# Side-chain replacements in a nanobody against a DUF3783 protein

The target was a DUF3783 domain-containing protein from Eubacteriales.

Target sequence: MERLIYFAAGNPEKKERLSALAAGLNLRLMEVSPLLTGQTIGFLSGIDGFEERPLKPLETPPVLREEALIFSGLTRERLDEVLRALREGGIYISLKAIVTPHNVNWTLAQLCRELEEERSQMQRMQEERK

Starting nanobody, numbered sequentially along the chain: QVQLQESGGGLVQAGESLRLSCAASGGTISDYNMGWFRQAPGKEREFVASIISLDDSTYAMDFVKGRFTISRDNSKNTLYLQMNSLKPEDTAVYYCAADQRLLGYSRPRSYAYWGQGTQVTVSS

Backbone model:
């Protein structure tokens, strides 16, 4: 099933704009609370066989500092439609990914850390080449 | 498992152009973030350019920006690197690579699938 998975990192105005965008495209928007940053992408996507992981006593979910937008179950055509709407609406979200067989078992926090590391490694490669 | 085969390398004069191809089999190229890397004699393999599966956005290192263009043709399941205004410093073995992880401009250690490479030699 098509859905957008959004972690706001404390930006409620952008959440409202994304909700309107999703509604206009007949897409489900799932906002991820800070309490759910340790859940798998498969669970957040609503994929059968992925269950919620309960927190252990005194466990705190990973703290994420950047917003993220994850695309689940979209065809290429639908993904292009959403990306165009984001550009036309002026909605910039730095961490974006699609759900894949590779990342479906990762937690949201794990996915976000990998996205940040890839971005940082690219910046370092440019700097080292200079 | 995707398999990658580069072609189109050769010997060219400085200032000329060359187009490298990377044919994929055993997988659909649009499902992968794809990249080009190169390795000159005695140097470590370095990242050149990438195209990501998310939105086909591209990224190229500054040392080739404006001269090299990465693209793909999904109908032929083939990735390309158009290399213009070639310089002797571009002499290297060029590799295509594929990954399904995230952004598609990861370091060589992050790419799961590699071609065998094609030699590009640029003479003065």
């Amino acid at each position: 099933m098509e859905r957008l998975i959004y972690f706001a990192a404390g930006n409620p105005e952008k959440k409202e704009r994304l909700s309107a965008l999703a509604a206009g495209l007949n897409l489900r928007l799932m906002e991820v609370s800070p309490l759910l940053t340790g859940q798998t992408i498969g669970f957040l996507s609503g994929i059968d066989g992925f269950e919620e992981r309960p927190l252990k006593p005194l466990e705190t979910p990973p703290v994420l500092r950047e917003e993220a937008l994850i695309f689940s179950g979209l065809t290429r055509e639908r993904l292009d439609e959403v990306l165009r709407a984001l550009r036309e609406g002026g909605i910039y979200i730095s961490l974006k990914a699609i759900v894949t067989p590779h990342n479906v078992n990762w937690t949201l926090a794990q996915l976000c850390r990998e996205l940040e590391e890839e971005r940082s490694q690219m910046q370092r490669m440019q700097e080292e080449r200079k | 498992q995707v398999q990658l085969q580069e072609s189109g390398g050769g010997l060219v004069q400085a200032g000329e152009s060359l187009r490298l191809s990377c044919a994929a089999s055993g997988g659909t190229i649009s499902d992968y973030n794809m990249g080009w890397f190169r390795q000159a004699p005695g140097k470590e393999r370095e990242f050149v350019a990438s195209i990501i599966s998310l939105d086909d956005s591209t990224y190229a290192m500054d040392f080739v920006k404006g001269r090299f263009t990465i693209s793909r043709d999904n109908s032929k399941n083939t990735l390309y690197l158009q290399m213009n205004s070639l310089k002797p410093e571009d002499t290297a073995v060029y590799y295509c690579a594929a990954d399904q992880r995230l952004l598609g401009y990861s370091r060589p250690r992050s790419y799961a699938y590699w071609g065998q490479g094609t030699q590009v030699t640029v003479s003065s």

Nothing was measured in a laboratory: all structures were predicted, and every effect was judged from a computed score for the interface.

## CDR2 and the first half of CDR3

Round 1 introduced L54R into CDR2, and predicted binding was reduced. The leucine had rested against target F71, L79 and K96, with a backbone hydrogen bond to target R76. The variant could not be placed reliably on the target. Arginine probably suited this site poorly, bringing positive charge into a hydrophobic patch flanked by basic residues.

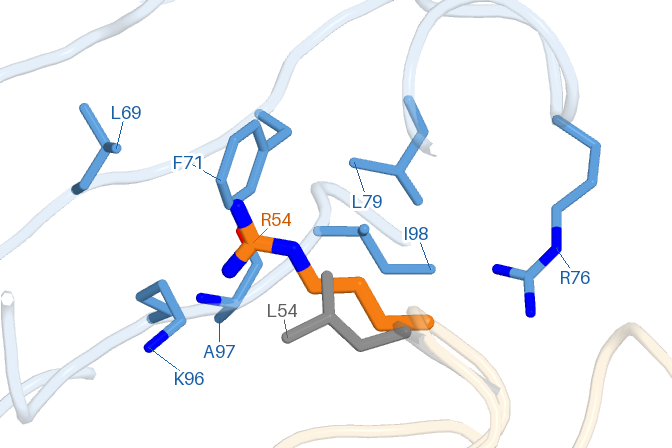
L54R overlaid on the earlier pose near target F71, R76, L79 and K96, with the old side chain gray, the new one orange and target residues blue. Throughout, dashed lines are the polar contacts of just the one model drawn; the description keeps to bonds found in a majority of the models.

The CDR3 pair Q100L+R101M, tested in round 2, was inferior by the score. Binder Q100 had only grazed target T100 and H102, whereas R101 had formed a salt bridge with target E114. No dependable pose emerged. Methionine cannot make that bridge, a plausible cost, although the two replacements were not separated.

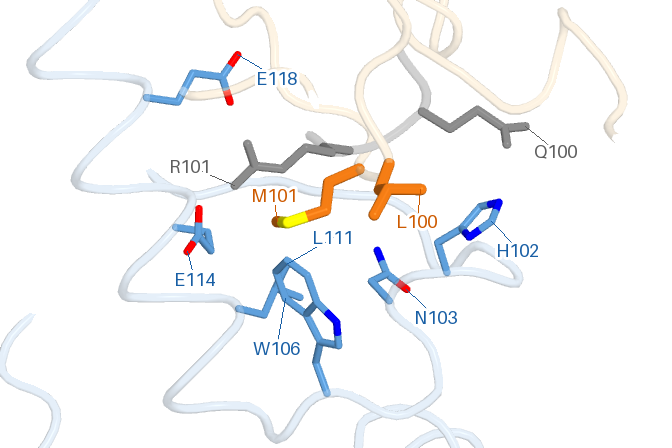
Q100L+R101M beside target H102, N103, W106, E114 and E118.

In round 3, S53K in CDR2 was predicted to be damaging. The serine had bonded through its backbone to target R76. Lysine could in principle do the same, but its variant's position on the target was uncertain, leaving the loss unexplained. The starting nanobody remained the template, the best design so far.

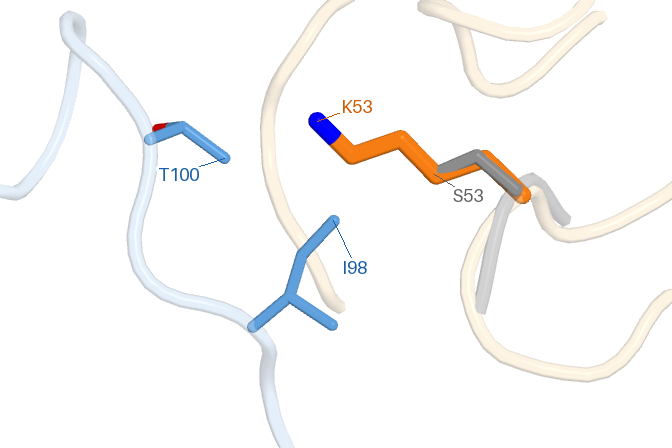
S53K overlaid on the earlier pose near target I98 and T100.

Round 4 combined Q100D+L102G, which was predicted to stabilize the complex. Where glutamine had hardly made contact, binder D100 lay against target H102 and hydrogen-bonded to it, while its backbone bonded to target T100. Binder position 102 gave up its packing on target L111 and L115. Nearby, binder R101 gained a backbone bond to target N103, and binder L103 reached target E114. The flexible glycine may have let the loop settle differently, but neither replacement could be credited alone. Both entered the template.

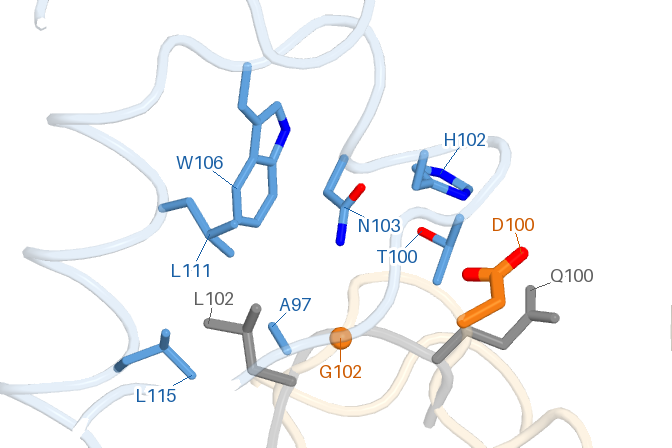
Q100D+L102G among target T100, H102, N103, L111 and L115.

With G104E in round 5, the nanobody was predicted to bind far more tightly. The glycine had merely brushed target E118. Glutamate instead engaged K96 on a target strand through a salt bridge, side-chain packing and hydrogen bonds, including one between the two backbones. Binder R101 also formed bridges to target E114 and E118, although framework E46 lost its bridge to target R129. Complementary charge together with backbone pairing probably anchored the loop, and E104 was kept.

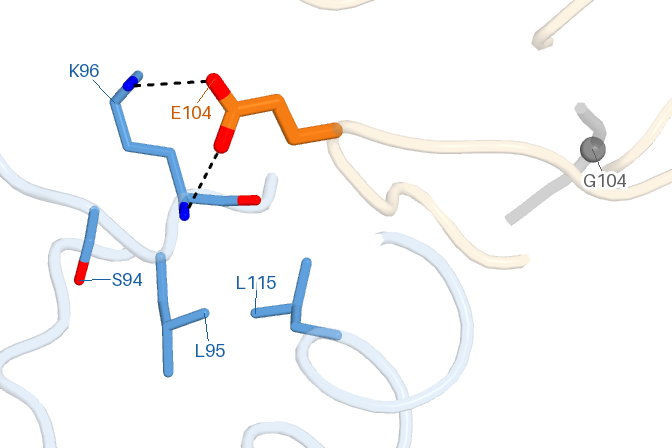
G104E near target S94, L95, K96 and L115, with the old binder overlaid on the new pose.

Predicted binding improved again in round 6 with S53R, which joined the template. Arginine preserved the backbone bond to target R76 and added packing on target I98. Binder L54 now touched I98 too, and framework F47 regained contact with target M122. Length and positive charge alone seemed an insufficient explanation, since lysine had fared poorly here. Either arginine's flat guanidinium group or the intervening changes in CDR3 might have made the difference.

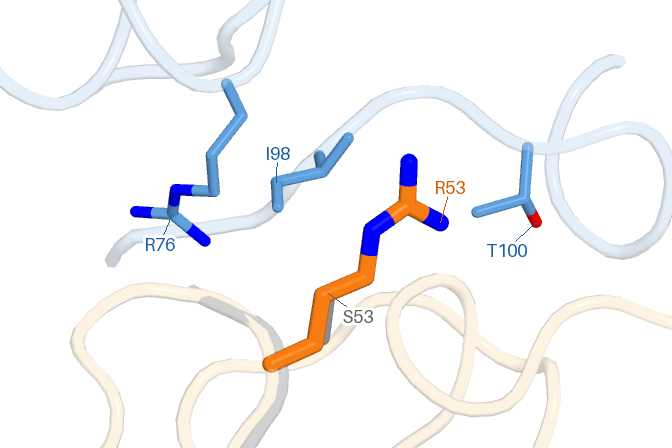
S53R beside target R76, I98 and T100.

## CDR3 along the target's strands and helix

Round 7 restored two starting residues with D100Q+G102L, and the result was far inferior by the score. In the template, binder D100 held target T100 and H102, and binder G102 paired backbone to backbone with target I98. The variant had no credible pose. Since the starting nanobody had accommodated both residues, the reshaped loop had perhaps come to depend on aspartate, glycine or both.

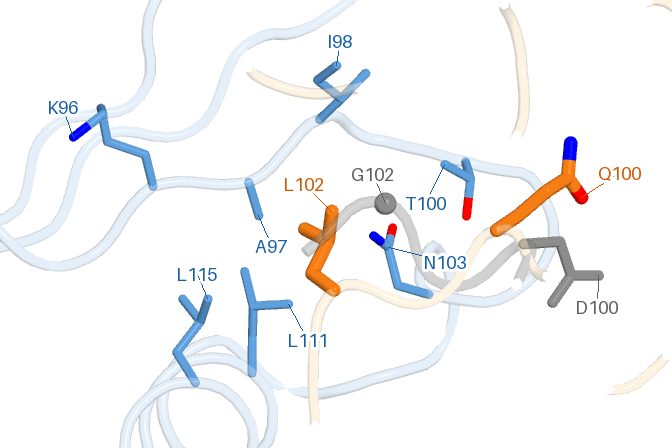
D100Q+G102L overlaid on the earlier pose near target I98, T100, N103, L111 and L115.

S106L, in round 8, was predicted to destabilize the complex greatly. The serine had lain at the fringe of target E118 and M122, and leucine packed against M122. However, framework F47 lost contact with target M122 and M125, and binder R107 lost its salt bridge to target E117. The larger side chain apparently made its own contact at its neighbors' expense.

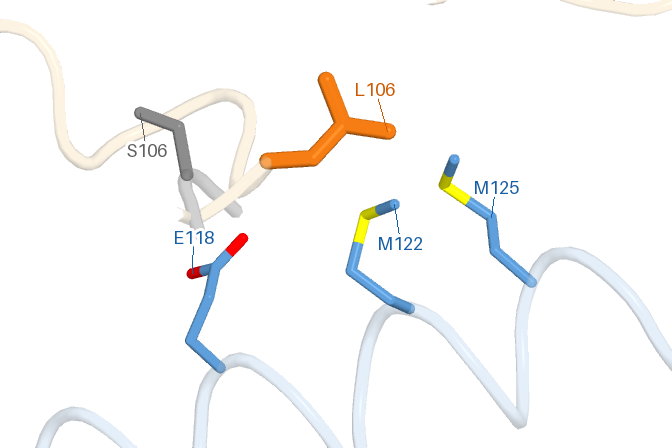
S106L beside target E118, M122 and M125.

In round 9, G102R+P108I sharply reduced predicted binding. Binder G102 had provided the backbone pairing with target I98, and P108 had rested on target M125. The variant could not be positioned with confidence. Glycine permits unusual backbone angles and proline restricts them, so either replacement could have distorted the loop.

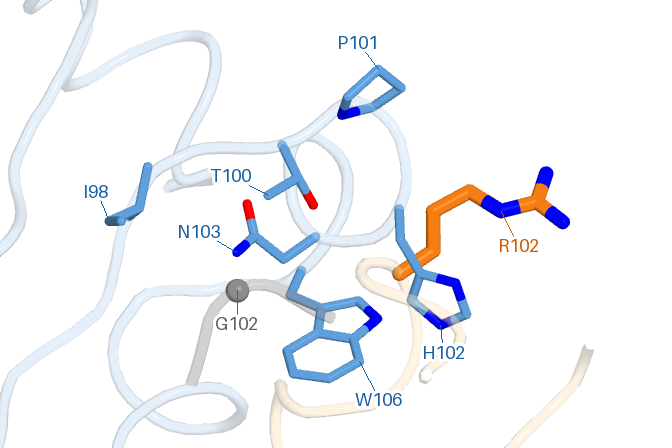
G102R overlaid on the earlier pose near target I98, T100, H102, N103 and W106.

The round 10 variant, D100Q+Y105L, was predicted to bind much more weakly. It removed the aspartate bonded to target H102 along with a tyrosine that had packed on target E118 and R119 and hydrogen-bonded to the backbone of target S94. No reliable arrangement of the complex was found. D100Q had now appeared in two large losses, but always with another replacement, so its share was uncertain.

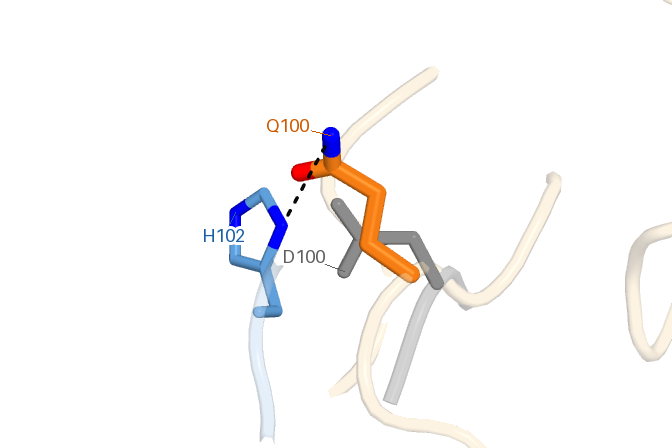
D100Q beside target H102.

Round 11 tested S110H near the end of CDR3, and it was predicted to be damaging. Serine had hydrogen-bonded to target E118, which histidine scarcely touched. Framework D62 gained a backbone bond to target Q126 and a salt bridge to target K130, but these did not compensate. The short hydroxyl side chain was probably better placed to meet the carboxylate.

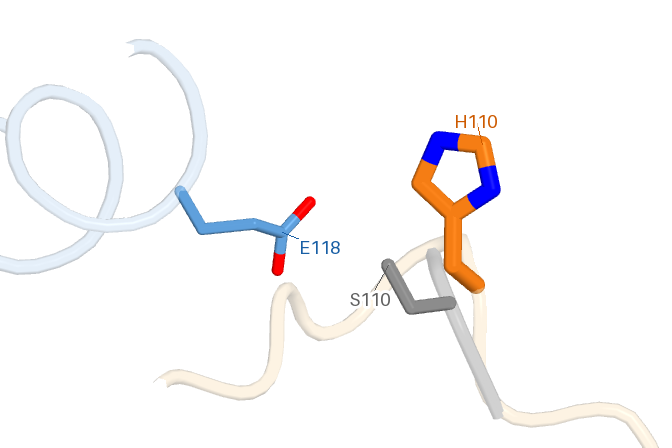
S110H beside target E118.

D100Y+R109N proved much inferior by the score in round 12. Tyrosine still lay against target H102 but lacked the aspartate's hydrogen bonds to H102 and T100. Binder position 109 had no persistent target contact before or after. The missing bonds offered the simpler explanation, though an indirect effect of R109N remained possible.

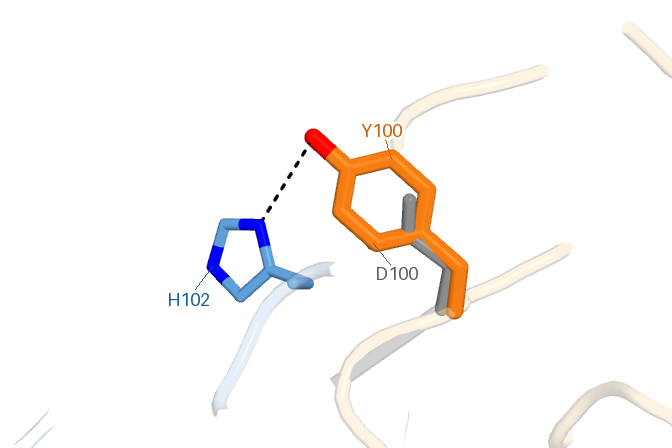
D100Y beside target H102.

For S106R+R107G in round 13, predicted binding was reduced. Binder R107 had formed salt bridges with target E114, E117 and E118 and packed on E118 and Q121, whereas glycine retained only glancing contact. The new arginine at binder position 106 barely reached target M122, and binder L103 lost contact with target W106. Shifting the positive charge by one residue appeared to take it out of reach of the acidic patch.

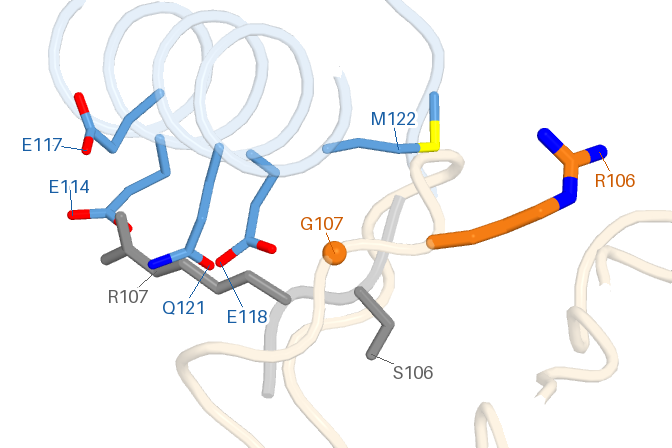
S106R+R107G near target E114, E117, E118, Q121 and M122.

## The second half of CDR3 and the loop's base

In round 14, L103F was predicted to be highly damaging. Phenylalanine kept the leucine's contacts with target W106, L111, E114 and L115 and added E118. Yet binder R101 lost its bridge to target E114, binder S110 its hydrogen bond to target E118, and framework F47 its contact with target M122. The ring was probably too bulky to fit without displacing the surrounding residues.

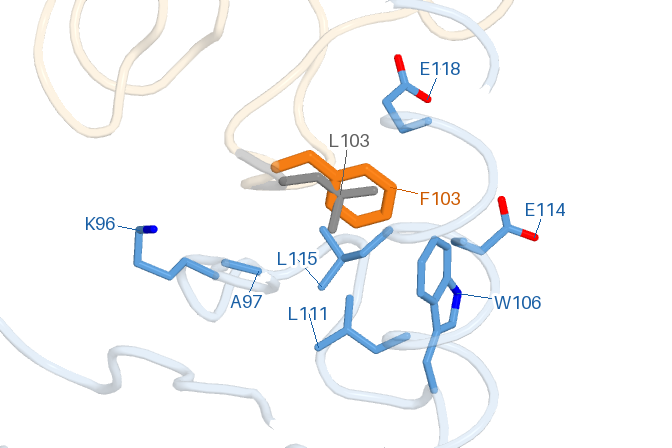
L103F among target W106, L111, E114, L115 and E118.

Round 15 paired D99S+Y105F, which was predicted to be advantageous and became the template. Binder position 99 made no lasting target contact with either residue. Phenylalanine gave up the tyrosine's hydrogen bond to target S94, but kept its packing on target E118 and R119 and extended it to L115. A more snugly seated ring may have helped, as may the removal of negative charge near an acidic surface. The two effects were not separated.

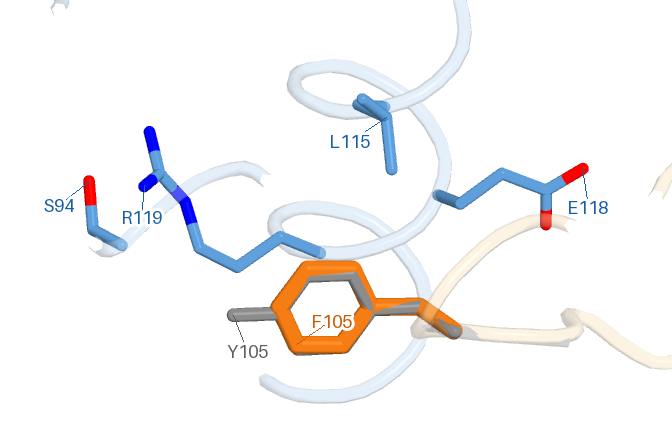
Y105F near target S94, L115, E118 and R119.

## The whole interface

The best design overall carried S53R+D99S+Q100D+L102G+G104E+Y105F. It was far superior to the starting nanobody by the score, and its interface was predicted with confidence.

Its sequence: QVQLQESGGGLVQAGESLRLSCAASGGTISDYNMGWFRQAPGKEREFVASIIRLDDSTYAMDFVKGRFTISRDNSKNTLYLQMNSLKPEDTAVYYCAASDRGLEFSRPRSYAYWGQGTQVTVSS

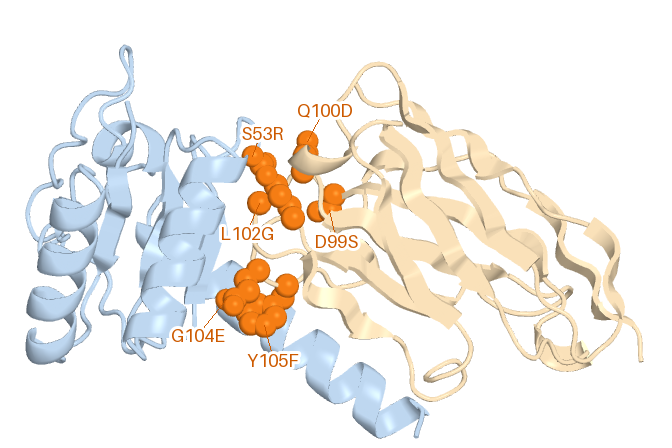
The final complex, with the target pale blue, the binder pale orange and side chains that differ from the start as orange spheres.

The predictions favored a CDR3 that paired with the target's backbone while matching its charges. Glutamate at binder position 104, facing target K96, gave the largest gain from a single replacement. Aspartate at binder position 100, bonded to target H102, and glycine at 102, paired with target I98, were favored together. The acidic helix bearing target E114, E117 and E118 was met by binder arginines at 101 and 107 and a small hydrogen-bonding serine at 110.

At the hydrophobic sites, the predictions favored a close fit over added bulk. Binder L54 suited the patch around target F71 and L79, with R53 alongside on target I98. Leucine suited binder position 103, against target W106, L111 and L115, and an aromatic ring at 105 lay along the helix. Binder F47, Y59, M61 and P108 covered the stretch from target M122 to Q126, although only P108 was varied, and never alone.

The replacements to avoid, by these predictions, were arginine at binder position 54, a ring at 103 or 110, and leucine at 106. Combinations that removed D100, G102 or either arginine facing the acidic helix were also disfavored. A new contact was not enough when it came at the cost of those around it.